The target is an XRE family transcriptional regulator from Vibrio.

Target sequence: MTDKKKPAETLSVYLDKWGVKITEVVEVSGRTRSTVDEWWRRQDLAMLDMAVSAIIFNTAVTQKAKNFAIRRKLGA

Starting minibinder sequence: MARSSRSSLAEARAELRALGLELLDELDSKGPSNPEATAEKVRRNYKKKKKGSDDDLLFVVMWHLRSFVAKVAGNPELREEAKEFFRA

Here is the predicted structure of the unmutated complex.
């Protein structure tokens, strides 16, 4: 069943599925917002997905580092 | 292109996981005394595997490696926890 009209997806909607803001992708890539918009326009999902993945891993590792620091203070 | 059963995000996550594990192995082998050089070595190895690939991709890879090494290089217990995380 493929006859139904698919809602248009924007870059913001795509990134929101992963809890990621466009500004974070700009920061991680070291590129301009215009370059990131170009990746979306070209559907270069390999670049966007790599940036999203780096953000996700950075968030997870940051949380582990915080949890470790908390445990270290408590167990001094 | 025909639809894939696997999303490109899953492939990207696997690649960054593998890079994280490689960095941890290098830190164990060479020690954490020069963590930025260790991250650079892992980045150079990645670049060799991805010859002629996106320079923009290399910026993201280096961001990943630098942010990771900065958190774990001086903390061997956190490095062991990170290994478990990346292997899961």
């Amino acid at each position: 069943m493929t006859d139904k009209k698919k809602p248009a997806e924007t870059l913001s909607v795509y990134l929101d599925k992963w809890g990621v803001k466009i500004t974070e992708v700009v920061e991680v890539s070291g590129r301009t917002r215009s370059t990131v918009d170009e990746w979306w326009r070209r559907q270069d999902l390999a670049m966007l997905d790599m940036a999203v993945s780096a953000i996700i891993f950075n968030t997870a590792v940051t949380q582990k580092a915080k949890n470790f620091a908390i445990r270290r203070k408590l167990g001094a | 292109m025909a639809r894939s059963s696997r999303s490109s995000l899953a492939e990207a996550r696997a690649e960054l996981r593998a890079l994280g594990l490689e960095l941890l192995d290098e830190l164990d082998s060479k020690g954490p005394s020069n963590p930025e050089a260790t991250a650079e070595k892992v980045r150079r190895n990645y670049k060799k595997k991805k010859k002629g690939s996106d320079d923009d991709l290399l910026f993201v890879v280096m961001w990943h490696l630098r942010s990771f090494v900065a958190k774990v290089a001086g903390n061997p217990e956190l490095r062991e926890e990170a290994k478990e995380f990346f292997r899961a």

All structures and changes in binding described here are computed predictions, and none has been checked by measurement.

## Mutant 1

What does S67->N do in helix 3 of the starting binder?

Result: The modelled interaction gets much weaker, and the starting design remains the running best. Binder S67 only grazes target N58. Asparagine is larger and also polar, but the mutant has no reliable predicted pose, and so faint a contact does not explain the drop.

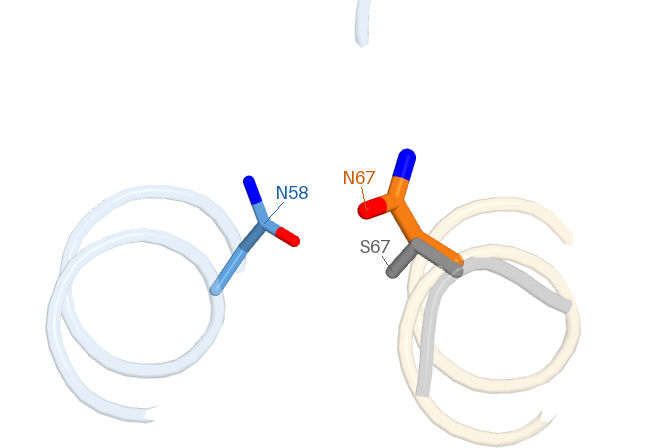
Binder S67->N beside target N58, with the old side chain gray, the new one orange and target residues blue. Throughout, dashed lines are the polar contacts of just the one model drawn; some don't hold up in repeat predictions, and the text doesn't count them.

## Mutant 2

How does the binder fare with F86->N in helix 4?

Result: Predicted binding weakens sharply, so the replacement is dropped. Binder F86 rests against target F57. No dependable pose emerges with asparagine, probably because a small polar amide cannot cover an aromatic surface as another ring does.

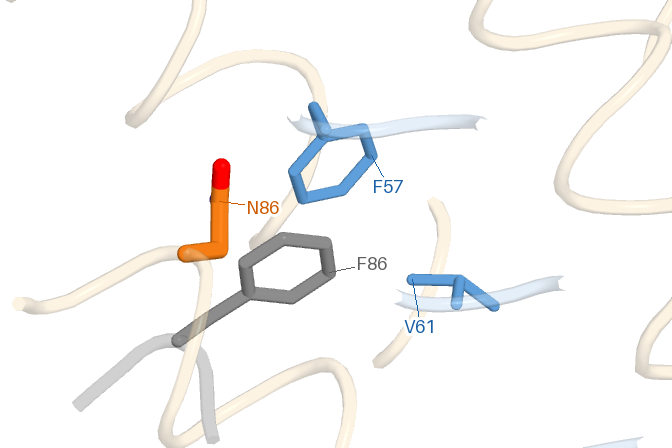
Binder F86->N with target F57 and V61.

## Mutant 3

What follows from L9->M/V60->A, in helices 1 and 3?

Result: The modelled interaction is far weaker, and the pair is discarded. Binder L9 lies against target W18, D49 and V52, while binder V60 meets target V28, S29 and M50. Alanine could leave a gap at the latter site, but with both changed and the pose uncertain, neither can be singled out.

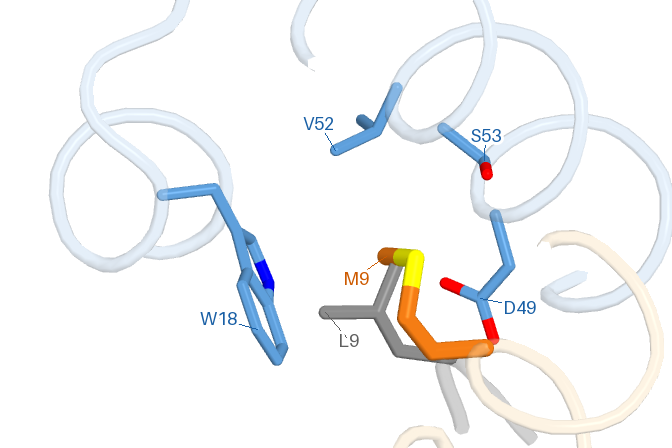
Binder L9->M with target W18, D49, V52 and S53.

## Mutant 4

Does D54->S, in the loop before binder helix 3, change anything?

Result: The modelled interaction stays about the same, and the starting design is kept. Binder D54 sits near the similarly charged target D44. Serine removes that pairing and brushes target M47, while binder S67 gains a hydrogen bond to target N58. Any repulsion apparently costs little.

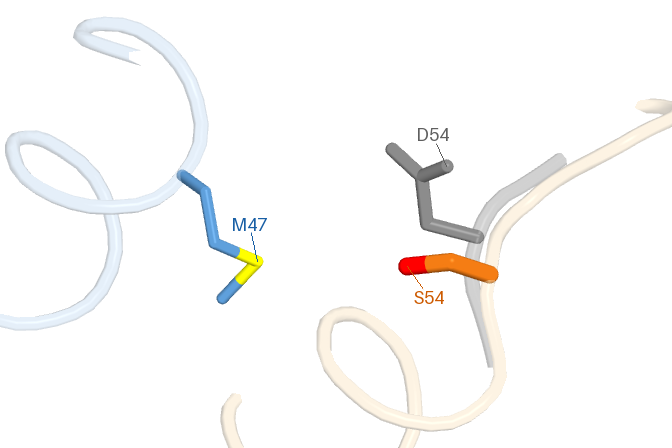
Binder D54->S beside target M47.

## Mutant 5

What is the effect of A12->G in helix 1?

Result: Predicted binding falls steeply, and alanine stays. Binder A12 fits against target D49 and M50, whereas the mutant cannot be placed with confidence. Glycine removes the contacting methyl group and tends to loosen helices, and either effect could matter.

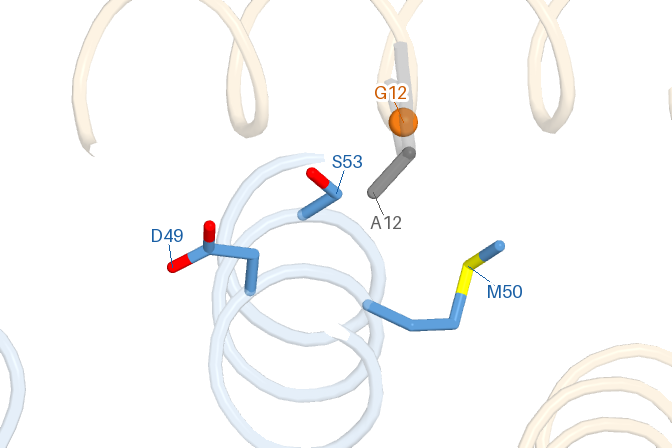
Binder A12->G with target D49, M50 and S53.

## Mutant 6

How does D55->V/F68->W/K71->R/F85->Q, spanning helices 3 and 4, turn out?

Result: The modelled interaction becomes much weaker, and none of these is kept. Binder D55 hardly reaches target R31, but binder F68 touches target V61, and binder K71 hydrogen-bonds to target N58 while lying against V61 and T62. Binder F85 covers target F57, A60 and K64. Losing that ring or crowding target V61 could be costly, though no trustworthy pose is available to separate these possibilities.

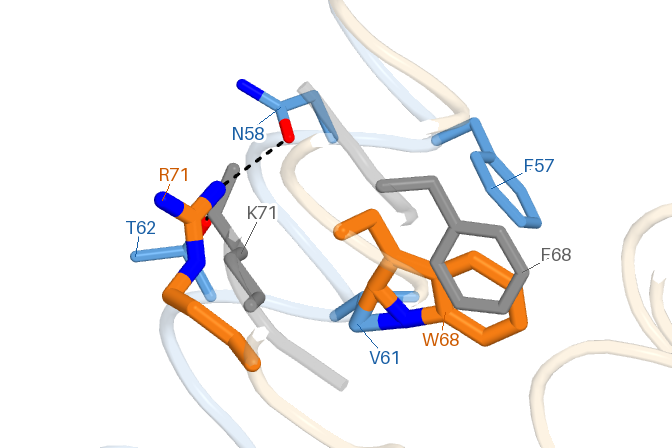
Binder K71->R and F68->W with target F57, N58, V61 and T62.

## Mutant 7

What happens with R13->A in helix 1?

Result: A large drop in predicted binding rules it out. Binder R13 lies against target F57, and the alanine mutant has no convincing pose. A lone methyl group is probably too short to cover the ring.

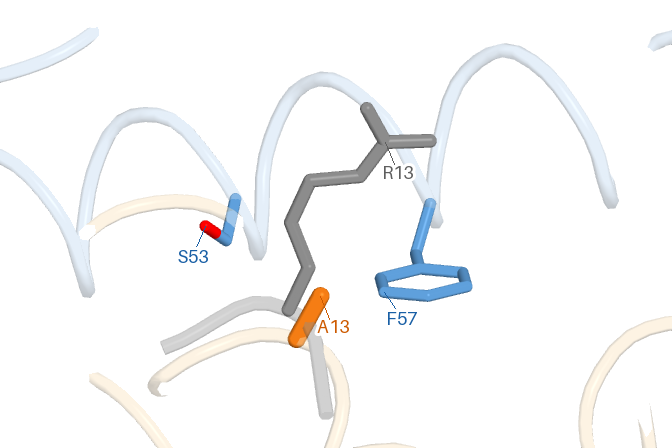
Binder R13->A, overlaid on the earlier design's pose, with target S53 and F57.

## Mutant 8

Where does L9->N/A12->T in helix 1 lead?

Result: The modelled interaction weakens greatly, leaving the running best unchanged. Asparagine puts a polar group where binder L9 meets hydrophobic target W18 and V52. Threonine adds a branch where binder A12 fits against target D49 and M50. Either could disturb the fit, but the new pose is unreliable.

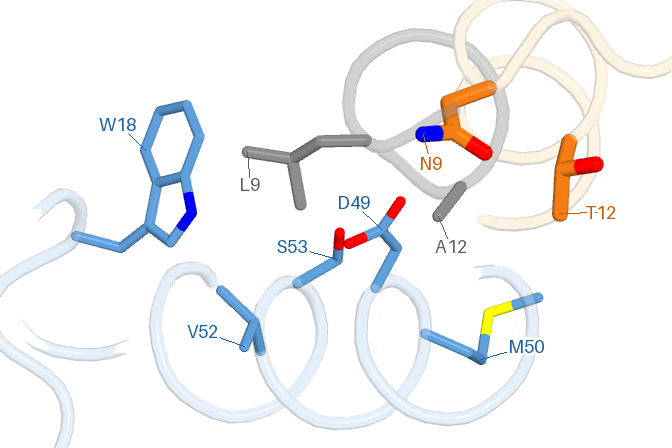
Binder L9->N and A12->T, overlaid on the earlier design's pose, with target W18, D49, M50, V52 and S53.

## Mutant 9

What comes of L57->K/F59->Y/L78->Y/E81->M, in helices 3 and 4?

Result: Predicted binding is far weaker, and the set is discarded. Binder L57 touches target M47 and M50, binder F59 meets target R31, and binder L78 lies along target K64 and A65. Binder E81 forms a salt bridge with target R71, which methionine cannot make. That loss and a new charge beside the target methionines are both plausible causes, but the pose is too uncertain to tell.

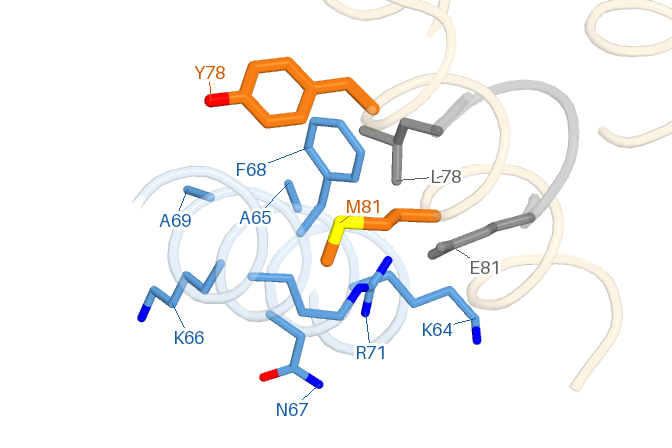
Binder L78->Y and E81->M, overlaid on the earlier design's pose, with target K64 through A69 and R71.

## Mutant 10

How does the binder respond to L16->I/N75->L, in helix 1 and the loop after helix 3?

Result: The modelled interaction gets much weaker, so both are dropped. Binder L16 nestles among target M50, S53, A54 and F57, and binder N75 touches target F68. Isoleucine branches closer to the backbone and may fit poorly, but with no firm pose, the loop replacement could equally be responsible.

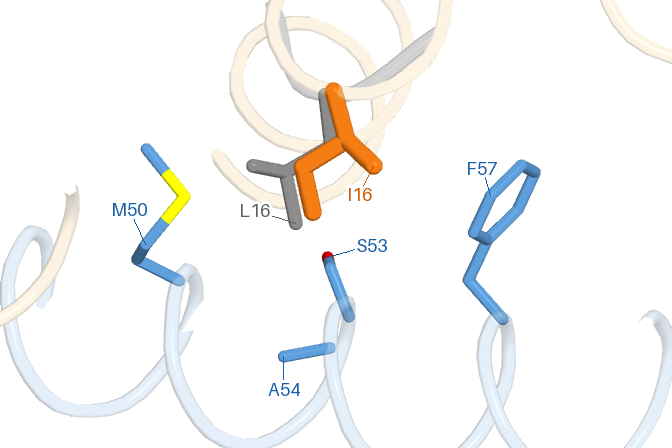
Binder L16->I with target M50, S53, A54 and F57.

## Mutant 11

What does R13->Q do in helix 1?

Result: The modelled interaction gets stronger, and this mutant becomes the running best. Binder Q13 lies against target F57 as arginine did, and binder F59 gains contact with target V28. Together with the alanine result, this suggests that reach matters more than positive charge here, although the contacts do not clearly explain glutamine's advantage.

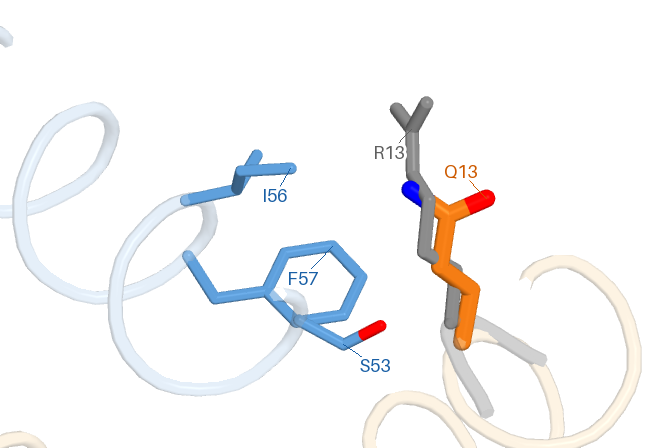
Binder R13->Q with target S53, I56 and F57.

## Mutant 12

What is the effect of adding L9->M/L78->F, in helices 1 and 4?

Result: Predicted binding strengthens, and both replacements join the running best. Binder M9 keeps leucine's contacts with target W18, D49 and V52, including the backbone hydrogen bond to D49. Binder F78 retains target K64 and A65 and also reaches V61 and F68. Binder F85 and F86 pick up target V61, while binder V60 trades target S29 for A51.

The broader ring may account for the gain, but neither replacement is tested alone. Methionine's acceptance here makes V60->A the likelier problem in mutant 3.

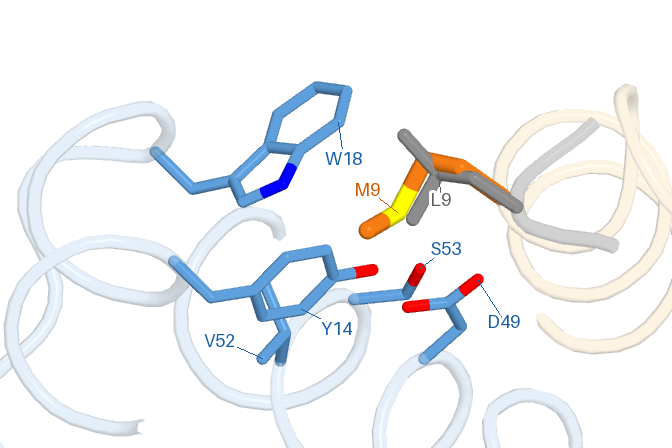
Binder L9->M with target Y14, W18, D49, V52 and S53.

## Mutant 13

How does F68->L in binder helix 3 fare?

Result: The modelled interaction grows stronger, making this the running best. Binder F68 presses on target V61, whereas leucine only skims it. Elsewhere, binder D56 gains a hydrogen bond to target W39, and binder N75 regains contact with target F68. The smaller side chain may let neighbouring parts settle more closely.

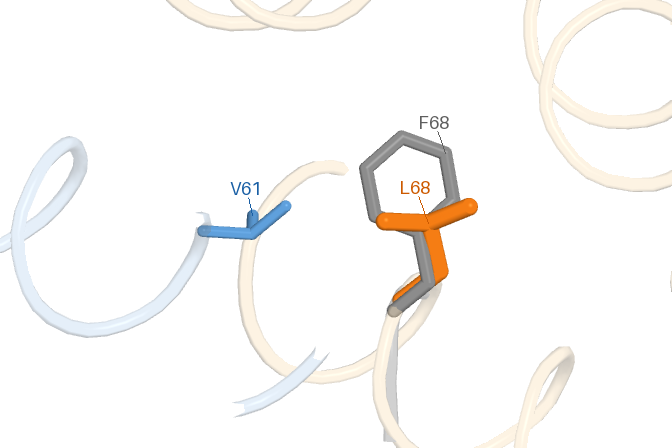
Binder F68->L beside target V61.

## Mutant 14

What follows from F59->V/F86->R, in helices 3 and 4?

Result: Predicted binding drops heavily, and neither is carried forward. In the running best, binder F59 touches target S29, and binder F86 covers target F57 and V61. The mutant has no credible pose. A charge on that hydrophobic patch is a likely cause, in line with mutant 2, though valine may contribute.

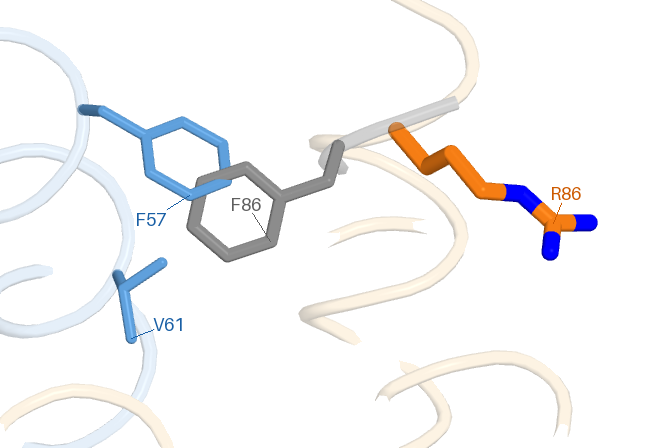
Binder F86->R with target F57 and V61.

## Mutant 15

What happens with N75->S, in the loop between helices 3 and 4?

Result: The modelled interaction is essentially unchanged, and asparagine stays. Binder N75 rests on target F68, while the shorter serine just grazes target F68 and R72. Close contact from this loop position seems dispensable.

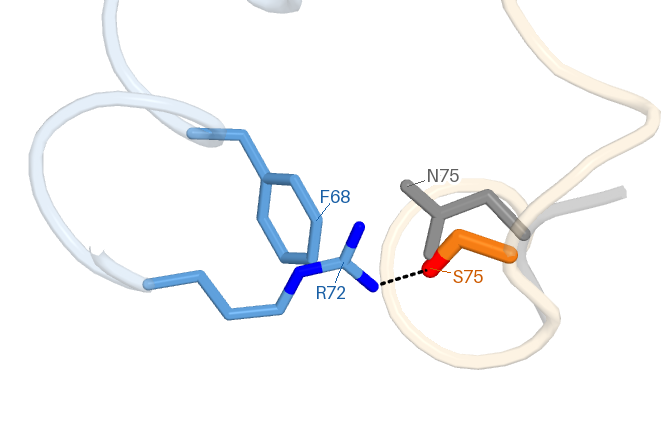
Binder N75->S with target F68 and R72.

## Mutant 16

How does Y46->F/F59->R/H64->F/S67->N, in helices 2 and 3, turn out?

Result: The modelled interaction strengthens, and the whole set enters the running best. Binder Y46 scarcely meets target M50, and F46 has no consistent target contact. Binder R59 keeps target S29 and adds R31, despite their like charges. Binder F64 extends histidine's contact with target F57 to A54, plausibly suiting that nonpolar patch, and binder N67 now sits against target N58.

Binder D54 also gains target M47, binder W63 reaches target I55, and binder K71 hydrogen-bonds to target T62. No single replacement can be credited. S67->N alone greatly weakened predicted binding in mutant 1, so its effect appears to depend on its surroundings.

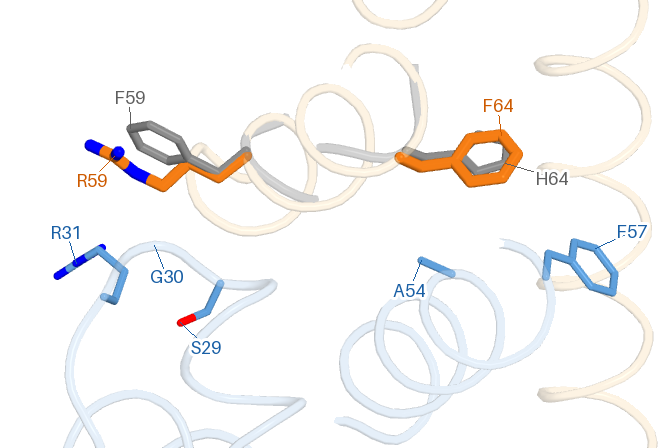
Binder F59->R and H64->F with target S29, G30, R31, A54 and F57.

## Mutant 17

What does the reversal Q13->R in helix 1 do?

Result: Predicted binding holds about level, and glutamine is retained. Either side chain lies against target F57, and binder L68 gains contact with target V61. Glutamine's earlier advantage does not show in this background, but both residues have the reach that alanine lacks.

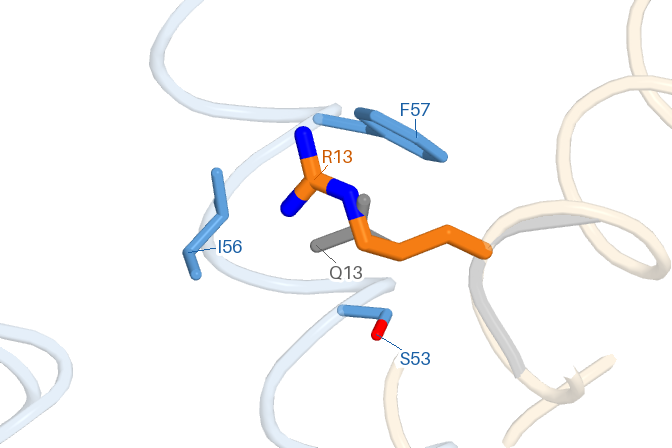
Binder Q13->R with target S53, I56 and F57.

## Mutant 18

What is the effect of R17->K in helix 1?

Result: The modelled interaction barely changes, so the running best stands. Binder R17 and K17 both lie against target F57, probably because each offers the ring a long hydrocarbon stem.

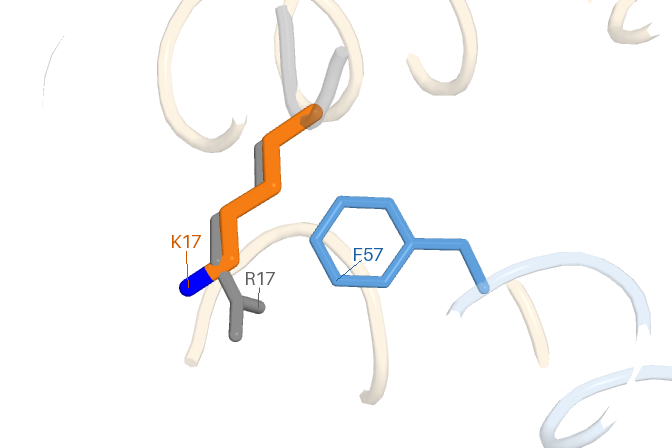
Binder R17->K beside target F57.

## The final design

The best design overall is mutant 16, which carries L9->M/R13->Q/Y46->F/F59->R/H64->F/S67->N/F68->L/L78->F. Its modelled interaction is much stronger than that of the starting design, and its interface is predicted with confidence.

Final sequence: MARSSRSSMAEAQAELRALGLELLDELDSKGPSNPEATAEKVRRNFKKKKKGSDDDLLRVVMWFLRNLVAKVAGNPEFREEAKEFFRA

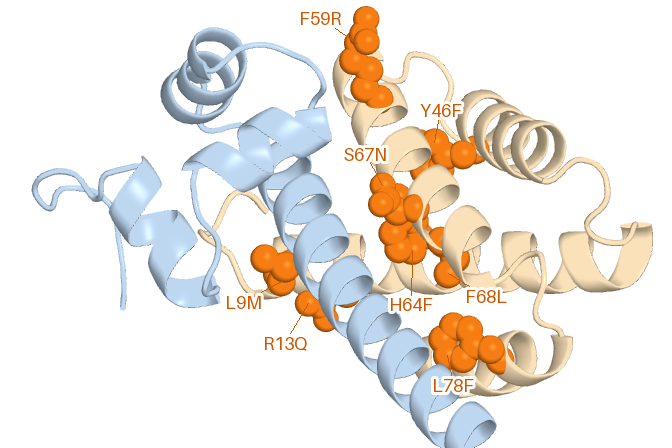
The final complex, with the target pale blue, the binder pale orange and side chains that differ from the start as orange spheres.

## What does this target want from a binder?

The predictions favor broad hydrophobic coverage of the target helix bearing M50, A54, F57 and V61. Binder L16, F64, F85 and F86 surround target F57, joined by long side chains at binder positions 13 (glutamine or arginine) and 17 (arginine or lysine). Binder A12, L57 and V60 meet target M50, and binder W63 spans target V28, A54, I55 and N58. At the ends, the favored design has methionine at binder position 9 against target W18 and V52, and phenylalanine at 78 against target V61, K64, A65 and F68. Binder position 68 does better with leucine than phenylalanine.

Polar contacts border this core. Binder S8 hydrogen-bonds to target D49 and the L45 backbone, and binder K71 to target N58 and T62. Binder D56 pairs with target R31 and W39, and binder E81 with target R71. Binder loop positions 54 and 75 tolerate serine.

The predictions most directly disfavor glycine at binder position 12, alanine at 13 and asparagine at 86, while asparagine at 67 is accepted only alongside other changes. Shrinking binder V60, reshaping L16, putting polar side chains at 9, 57 or 85, and removing the E81 charge also look risky, though that evidence comes only from combined replacements.